Student: The target is a Pedobacter protein annotated as polyketide cyclase / dehydrase and lipid transport.

Target sequence: MKKMMIWAFFLILGVSGGSGAYAQMAAATPIKWDLNKEVSFNMEQYRAWEILNSVDLLKIAANGYVSSIKVSDPAFPVGRDIVFSDGTKRSESITQLEHQHKFMNIAINKASLPKGVTSAEITIFTKSKGDKTNIQWGAVVKGNEEGKKAMISQLTAEFDAYIAGFEKMTKSIPAAKLN

Starting binder: MKELLEELETYLERSKKFLQAIAEEIEDSGGSNPSLIREFEREFEIYQELRAIYERLKRLEERQ

Predicted complex (target, then binder):
């Protein structure tokens, strides 16, 4: 019965549909972001993804906010250790790494979570918009109100640093060279 | 039970991200890539089945 309803749902959408039907189906499963920043950059998607997916380039994009990023475990889920410029440290795991769809998910390791936070996950999507790229930094944080506020504040500063770094990288390299 | 529910919740949340990414790619390509459509349909079916299992297990836990 439930499988027949799923098939009927797909058949109805497929018959009426174009690409908009799939957007409607995805909207039936909304993600409730606790933090969500989406910014357009004058950069091709493959370049944005390359920066996000390389610890060396990502450190540069952090615009001085990050002192080091090192791979602690290259086996999936990939472990990374981050030292921020203020000396604080975070361990995290890449729990989704989708090169075909150019998005990733990162879970902050439990030992690095602030008091009152039970989980914190960061999702980064890249979206091609002609010769530009929209990058979305989203986070879902679970915990008590005080812990969530502290975690969201930390992630806001971090995402703002990445946004500033991406803007700086596009301005330092003329658009004709990025072709 | 609690650990299983947490694992299912984690998979469901990650599946939503997959669905969002693929749906946007389908929209950007005007629905012209059958491989993307097939991938979305498979992921959406799995999501619906796991969500139904999660909801049933959640109700059983609440009766405890």
């Amino acid at each position: 019965m439930k499988k027949m309803m799923i098939w009927a749902f797909f058949l109805i959408l497929g018959v009426s549909g174009g690409s908009g039907a799939y957007a409607q189906m995805a909207a039936a499963t909304p993600i409730k972001w606790d933090l969500n920043k989406e910014v357009s950059f004058n950069m091709e998607q493959y370049r944005a993804w390359e920066i996000l997916n390389s610890v060396d380039l990502l450190k540069i994009a952090a615009n001085g906010y990050v002192s080091s990023i090192k791979v602690s475990d290259p086996a999936f889920p990939v472990g990374r250790d981050i030292v921020f410029s203020d000396g604080t440290k975070r361990s995290e795991s890449i729990t989704q790494l989708e090169h075909q769809h150019k998005f990733m998910n990162i879970a902050i390791n439990k030992a690095s979570l602030p008091k009152g936070v039970t989980s914190a996950e960061i999702t980064i999507f890249t979206k091609s918009k002609g010769d530009k790229t929209n990058i979305q930094w989203g986070a879902v944080v679970k915990g008590n109100e005080e812990g969530k506020k502290a975690m969201i504040s930390q992630l806001t500063a971090e995402f703002d640093a990445y946004i500033a770094g991406f803007e700086k990288m596009t301005k330092s390299i003329p658009a004709a060279k990025l072709n | 039970m609690k650990e299983l529910l947490e694992e299912l919740e984690t998979y469901l949340e990650r599946s939503k991200k997959f669905l969002q990414a693929i749906a946007e790619e389908i929209e950007d390509s005007g629905g012209s890539n059958p491989s993307l459509i097939r991938e979305f349909e498979r992921e959406f079916e799995i999501y619906q089945e796991l969500r139904a299992i999660y909801e049933r297990l959640k109700r059983l836990e609440e009766r405890q």

Tutor: All structures and binding effects here are computed, not measured.

Student: Binder Lys17 contacts target Ile31, Trp33, Asn105, Glu121, Thr123 and Phe125, while Ala21 rests against target Phe103 and Phe125. Do K17E and A21F damage the interface?

Tutor: Yes, predicted binding suffers badly, with no reliable pose. Glu17 may repel target Glu121, and Phe21 may crowd the aromatic rings.

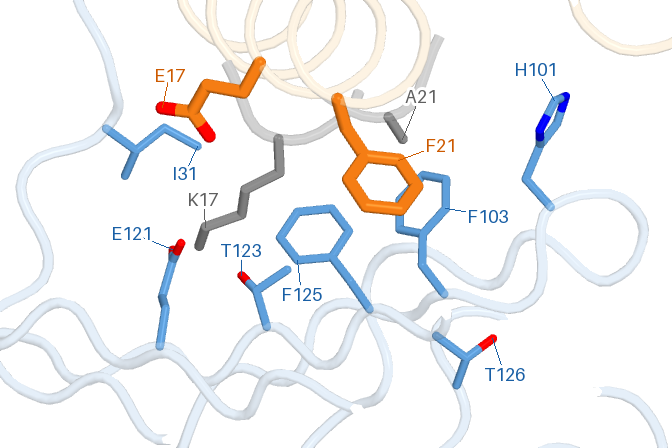
K17E and A21F near target Phe103, Glu121 and Phe125, with old side chains gray, new ones orange and target residues blue. Dashes in these pictures mark polar contacts in a single prediction; the text follows the consensus of the predictions, so the two can differ.

Student: Binder Ile22 touches target His101, and Ala23 grazes target Tyr22, Ala23 and Ala26. With I22L and A23R, would binding suffer?

Tutor: No, predicted binding improves, making this the current lead. The binder shifts, Leu22 keeps its contact, and Arg23 meets target Ala26 and hydrogen-bonds to Thr29. That longer reach may help.

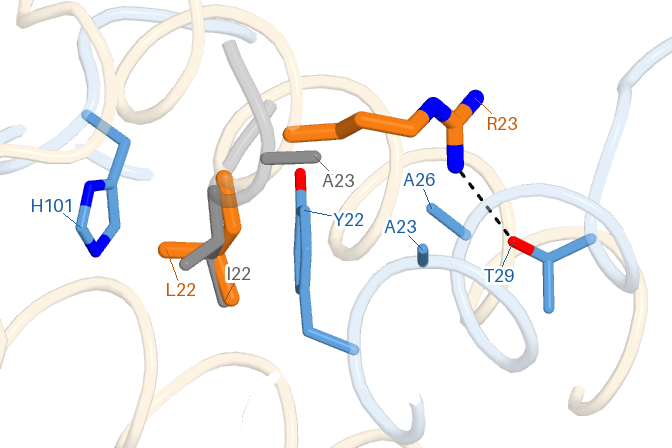
I22L and A23R near target Ala26, Thr29 and His101.

Student: Binder Thr10 brushes target Glu121, with which Lys17 forms a salt bridge. Can T10I with K17A out-bind the current lead?

Tutor: No, it falls far short in the model, without a dependable pose. Losing the lysine's bonds may be costly in this setting.

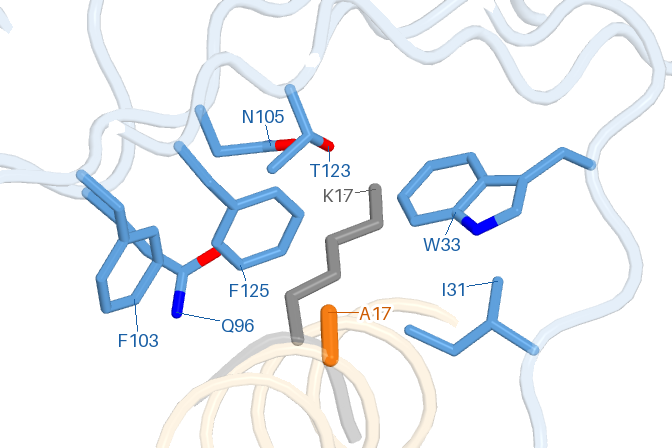
K17A, overlaid on the earlier pose, near target Trp33, Asn105 and Thr123.

Student: Binder Ala21 touches the two target phenylalanines, Phe40 touches target Tyr22, Met25 and Ala26, and Arg56 has no lasting contact. Are A21H, F40Y and R56V harmful?

Tutor: Yes, binding likely suffers. His21 and Tyr40 hydrogen-bond to the target backbone at His101 and Ala26 respectively, but the binder shifts and its Glu9 loses a salt bridge to target Lys142. Histidine may need too much room.

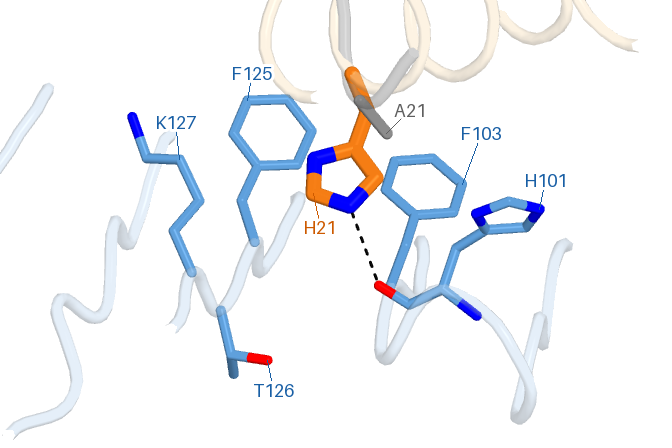
A21H near target His101, Phe103 and Phe125.

Student: Binder Arg23 hydrogen-bonds to target Thr29, Glu39 does so to His101, and Gly31 has no regular partner. Would R23F, G31Q and E39D cost binding?

Tutor: Yes, predicted binding drops. Phe23 lies against target Tyr22, Met25 and Ala26, Gln31 skims Tyr22, and Asp39 keeps its bond. Lost polar links to target Thr29, Gln136 and Lys142 may outweigh the new packing.

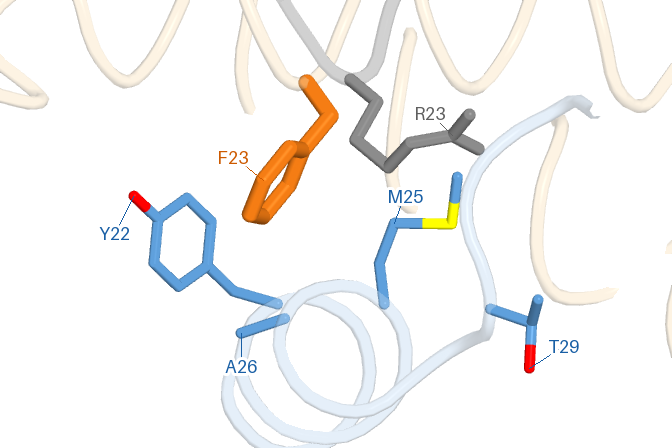
R23F near target Tyr22, Met25, Ala26 and Thr29.

Student: Binder Ala21 still faces the phenylalanines, and Gln48 has no persistent contact. Can A21H with Q48E beat the current lead?

Tutor: No, it is predicted to be much weaker. His21 bonds to the target backbone at His101 and Thr126, but the binder shifts, losing links to Gln136 and Lys142. Glu48 finds no partner, so suspicion falls mainly on the histidine.

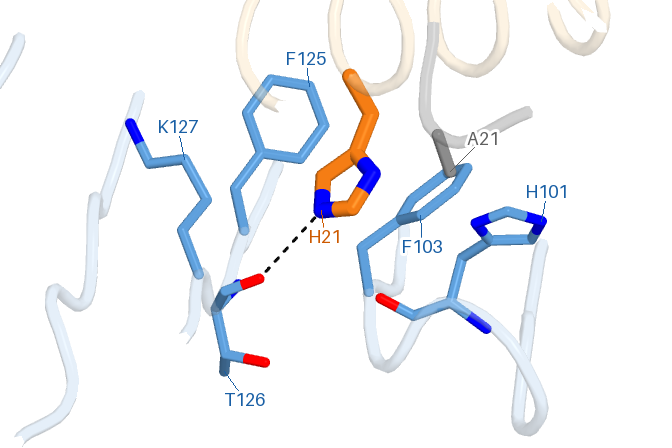
A21H near target His101, Phe103, Phe125 and Thr126.

Student: Binder Leu19 touches target Thr29, and Phe40 covers target Tyr22, Met25 and Ala26. Do L19V and F40M hurt?

Tutor: Yes, modelled binding declines. Met40 keeps those partners, but Val19 makes only glancing contact, and binder Arg23 loses its hydrogen bond. The shorter valine may fill the space less well.

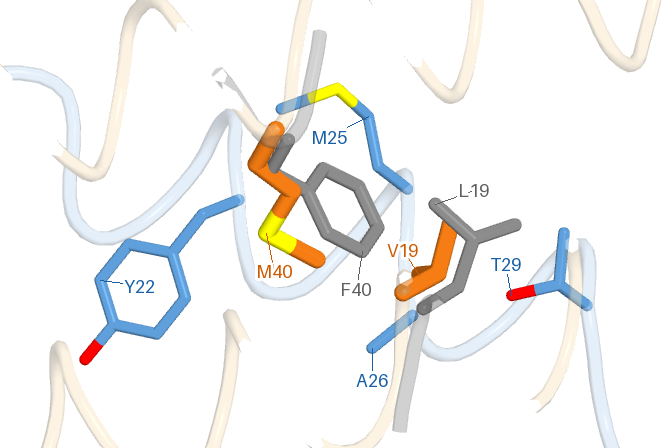
L19V and F40M near target Tyr22, Met25, Ala26 and Thr29.

Student: Binder Arg14 contacts target Thr95, Gln96 and Glu121, and Phe18 meets target Glu98, His101 and Phe103. Would binding suffer with R14K and F18Y?

Tutor: Yes, severely in the prediction, and no credible pose emerges. Though both changes look conservative, lysine offers fewer hydrogen bonds and tyrosine's hydroxyl may not fit.

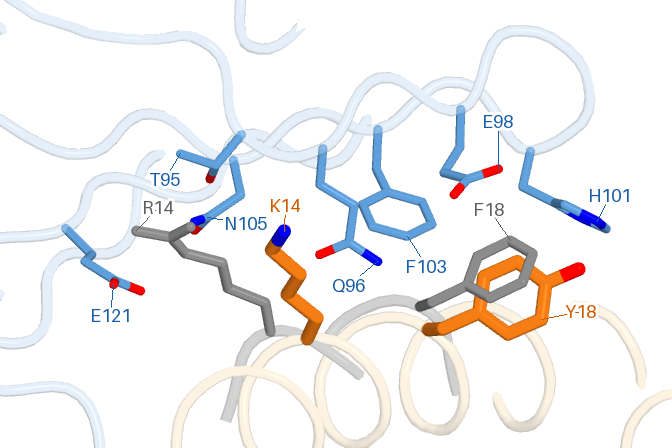
R14K and F18Y near target Gln96, Glu98, Phe103 and Glu121.

Student: Binder Lys16 touches target Thr29 and Ile31 and bonds to Pro30's backbone, while Phe40 covers the Met25 patch. Can K16I with F40S bind better?

Tutor: No, expected binding is far poorer, with no trustworthy pose. Isoleucine's side chain cannot hydrogen-bond, and serine probably leaves a gap.

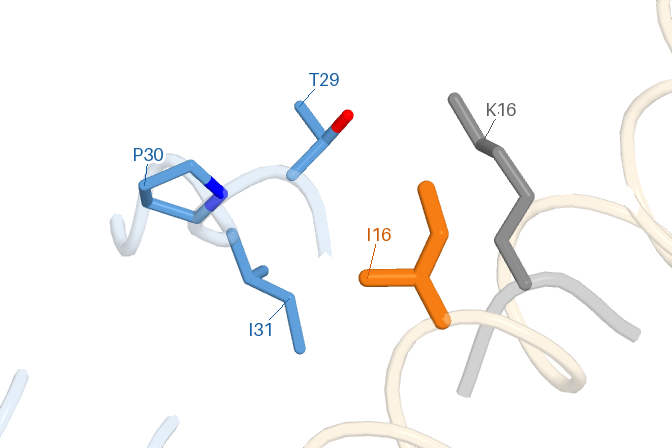
K16I near target Thr29, Pro30 and Ile31.

Student: Binder Ala21 sits by target Phe103 and Phe125, Gly31 is free, and Glu39 bonds to target His101. Do A21Y, G31Y and E39Q damage binding?

Tutor: Yes, the predicted loss is large. Tyr21 bonds to target His101's backbone and Tyr31 meets target Tyr22 and Met25, but Gln39 hardly reaches His101. The binder shifts, again suggesting crowding at position 21.

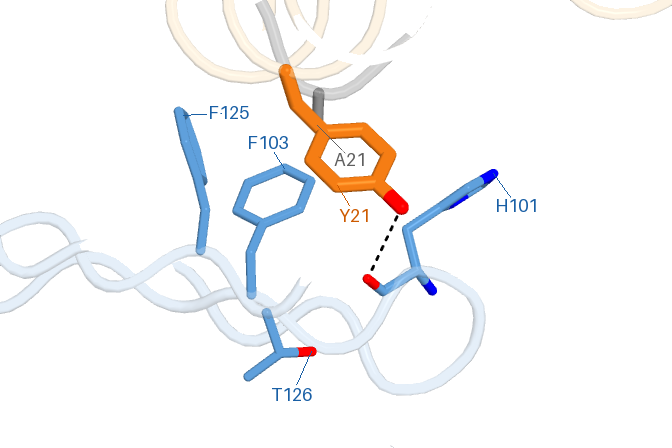
A21Y near target His101, Phe103 and Phe125.

Student: Binder Glu13 and Glu24 form salt bridges with target Lys142 and Lys127 respectively. Would E13L and E24D weaken binding?

Tutor: No, predicted binding improves, and this becomes the current lead. Both bridges go, but Asp24 still touches Lys127, and Leu13 nestles against target Ile31 and Val140. That hydrophobic patch plausibly suits leucine better than glutamate.

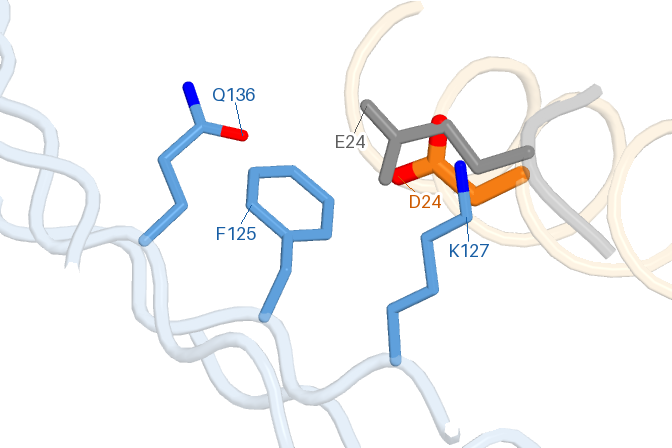
E24D near target Phe125, Lys127 and Gln136.

Student: Binder Arg23 bonds to target Thr29, Glu39 bonds to His101, and Phe44 lies on target Met25, Ala28 and Thr29. Can R23K, E39L and F44M outdo the current lead?

Tutor: No, this candidate is computed to be far weaker and lacks a convincing pose. Leucine cannot keep the bond to His101, and the other changes may loosen the hold on the target loop.

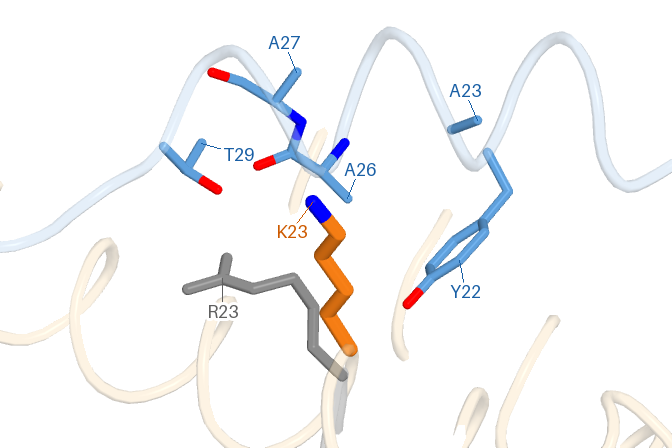
R23K, overlaid on the earlier pose, near target Tyr22, Ala26 and Thr29.

Student: Binder Leu19, Phe40 and Phe44 all contact the target stretch from Tyr22 to Thr29. Do L19Y, F40S and F44K harm the interface?

Tutor: Yes, predicted binding suffers greatly, leaving the pose uncertain. Swapping two aromatic rings for polar groups probably strips away hydrophobic packing.

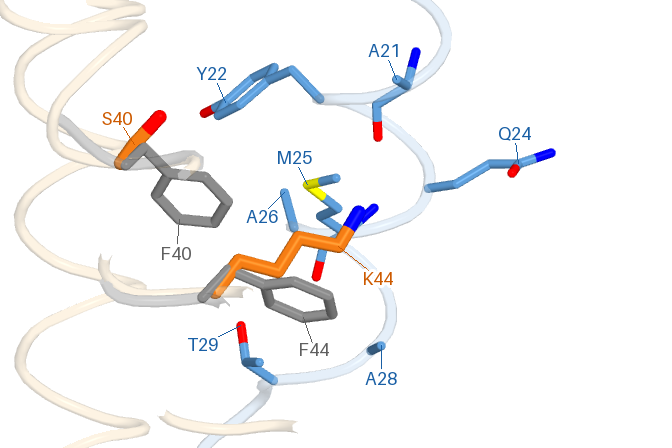
F40S and F44K, overlaid on the earlier pose, near target Tyr22, Met25 and Ala28.

Student: Binder Thr10 grazes target Glu121, Lys17 bonds to Asn105, Thr123 and Glu121, and Phe40 covers the Met25 patch. Would binding suffer with T10I, K17A and F40Y?

Tutor: No, modelled binding improves, giving a new current lead. Ile10 meets target Ser119 and Glu121, Ala17 meets Phe103 and Thr123, and Tyr40 bonds to Ala26's backbone. Binder Arg14 now engages target Asn105. T10I with K17A fared badly earlier, so Tyr40 or the inherited Leu13 and Asp24 may make the difference.

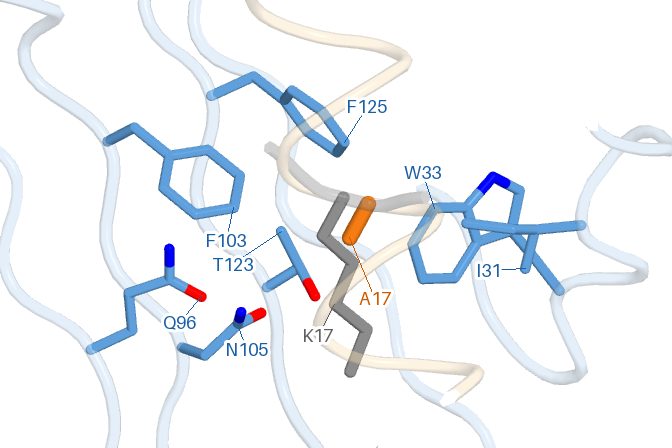
K17A near target Phe103, Asn105 and Thr123.

Student: Binder Leu13 touches target Ile31, Glu121 and Val140, and Ala21 touches the phenylalanines. Can L13F with A21R bind more tightly?

Tutor: No, it falls far behind in the prediction. Phe13 keeps those partners and Arg21 bonds to the target backbone, but the binder shifts and its Ile10 loses contact. Extra bulk is a likely cause.

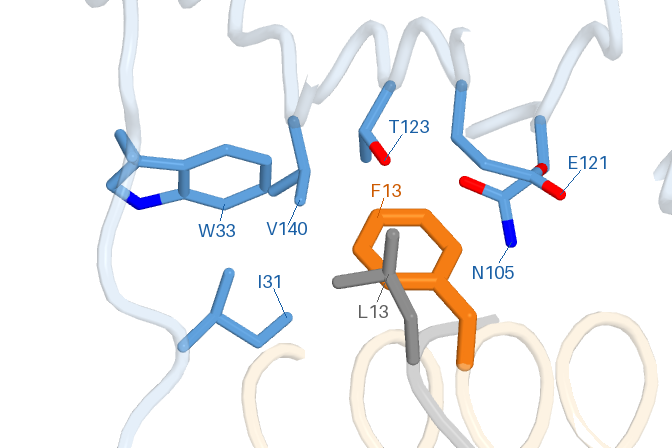
L13F near target Ile31, Glu121 and Val140.

Student: Binder Glu25 hydrogen-bonds to target His101, and Glu27 touches target Tyr22. Are E25R and E27Q damaging?

Tutor: Yes, predicted binding falls sharply. Both contacts persist, and Arg25 adds a bond to target Gln100's backbone. Contacts with target Ser119 and Asn105 are lost farther away, but the size of the drop is unexplained.

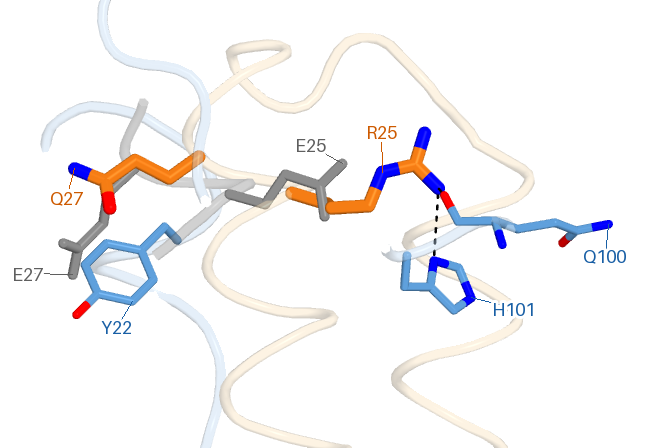
E25R and E27Q near target Tyr22, Gln100 and His101.

Student: Binder Phe18 spans target Gln96, Glu98, His101 and Phe103, while Phe44 covers target Ala26 to Ala28. Would F18L and F44H cost binding?

Tutor: Yes, expected binding weakens. Leu18 keeps only Phe103 and His44 only Ala26, suggesting that smaller side chains cover these surfaces less well.

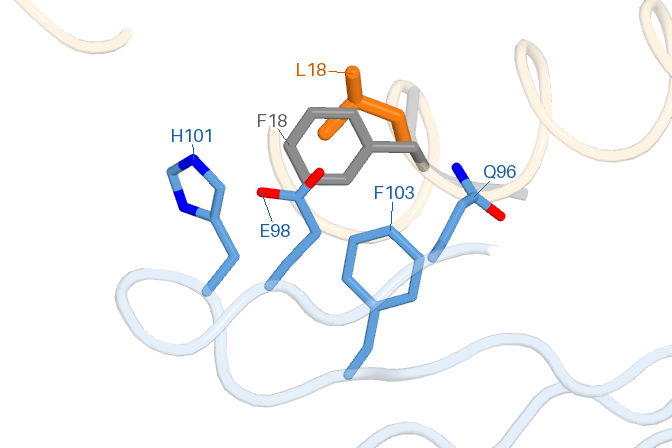
F18L near target Gln96, Glu98, His101 and Phe103.

Student: Which candidate is best overall?

Tutor: The one carrying T10I, E13L, K17A, I22L, A23R, E24D and F40Y. It is predicted to bind far better than the start, with a confidently modelled interface.

Final binder: MKELLEELEIYLLRSKAFLQALRDEIEDSGGSNPSLIREYEREFEIYQELRAIYERLKRLEERQ

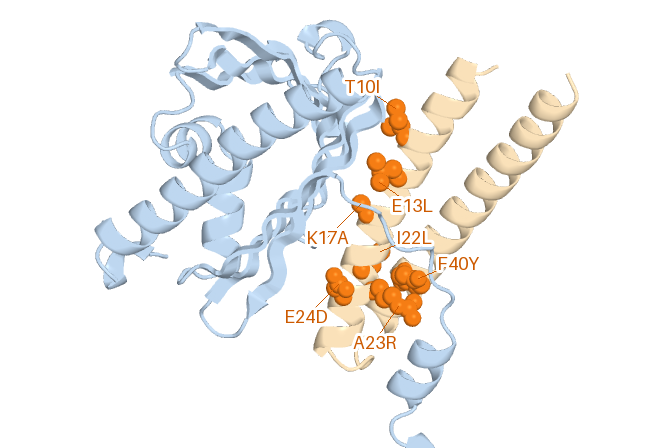
The final complex, with target pale blue, binder pale orange and changed side chains as orange spheres.

Student: What does this target want from a binder?

Tutor: Along the binder's first helix, the predictions favor hydrophobic Ile10 and Leu13 against the target's strands and Ile31, Phe18 by target His101 and Phe103, and a small alanine at 21. Alanine suits position 17 only in some combinations. On the second helix, they favor aromatic rings at 40 and 44 over target Met25 to Ala28.

Around that packing, they favor binder Glu9 and Asp24 opposite target Lys142 and Lys127, Arg14 by target Glu121, Lys16 by target Thr29, and Glu25 and Glu39 at target His101.

They disfavor bulk at binder position 21, even when it adds hydrogen bonds, and smaller or charged replacements at 18, 40 and 44. Since every candidate combines changes, each single-position preference remains an inference.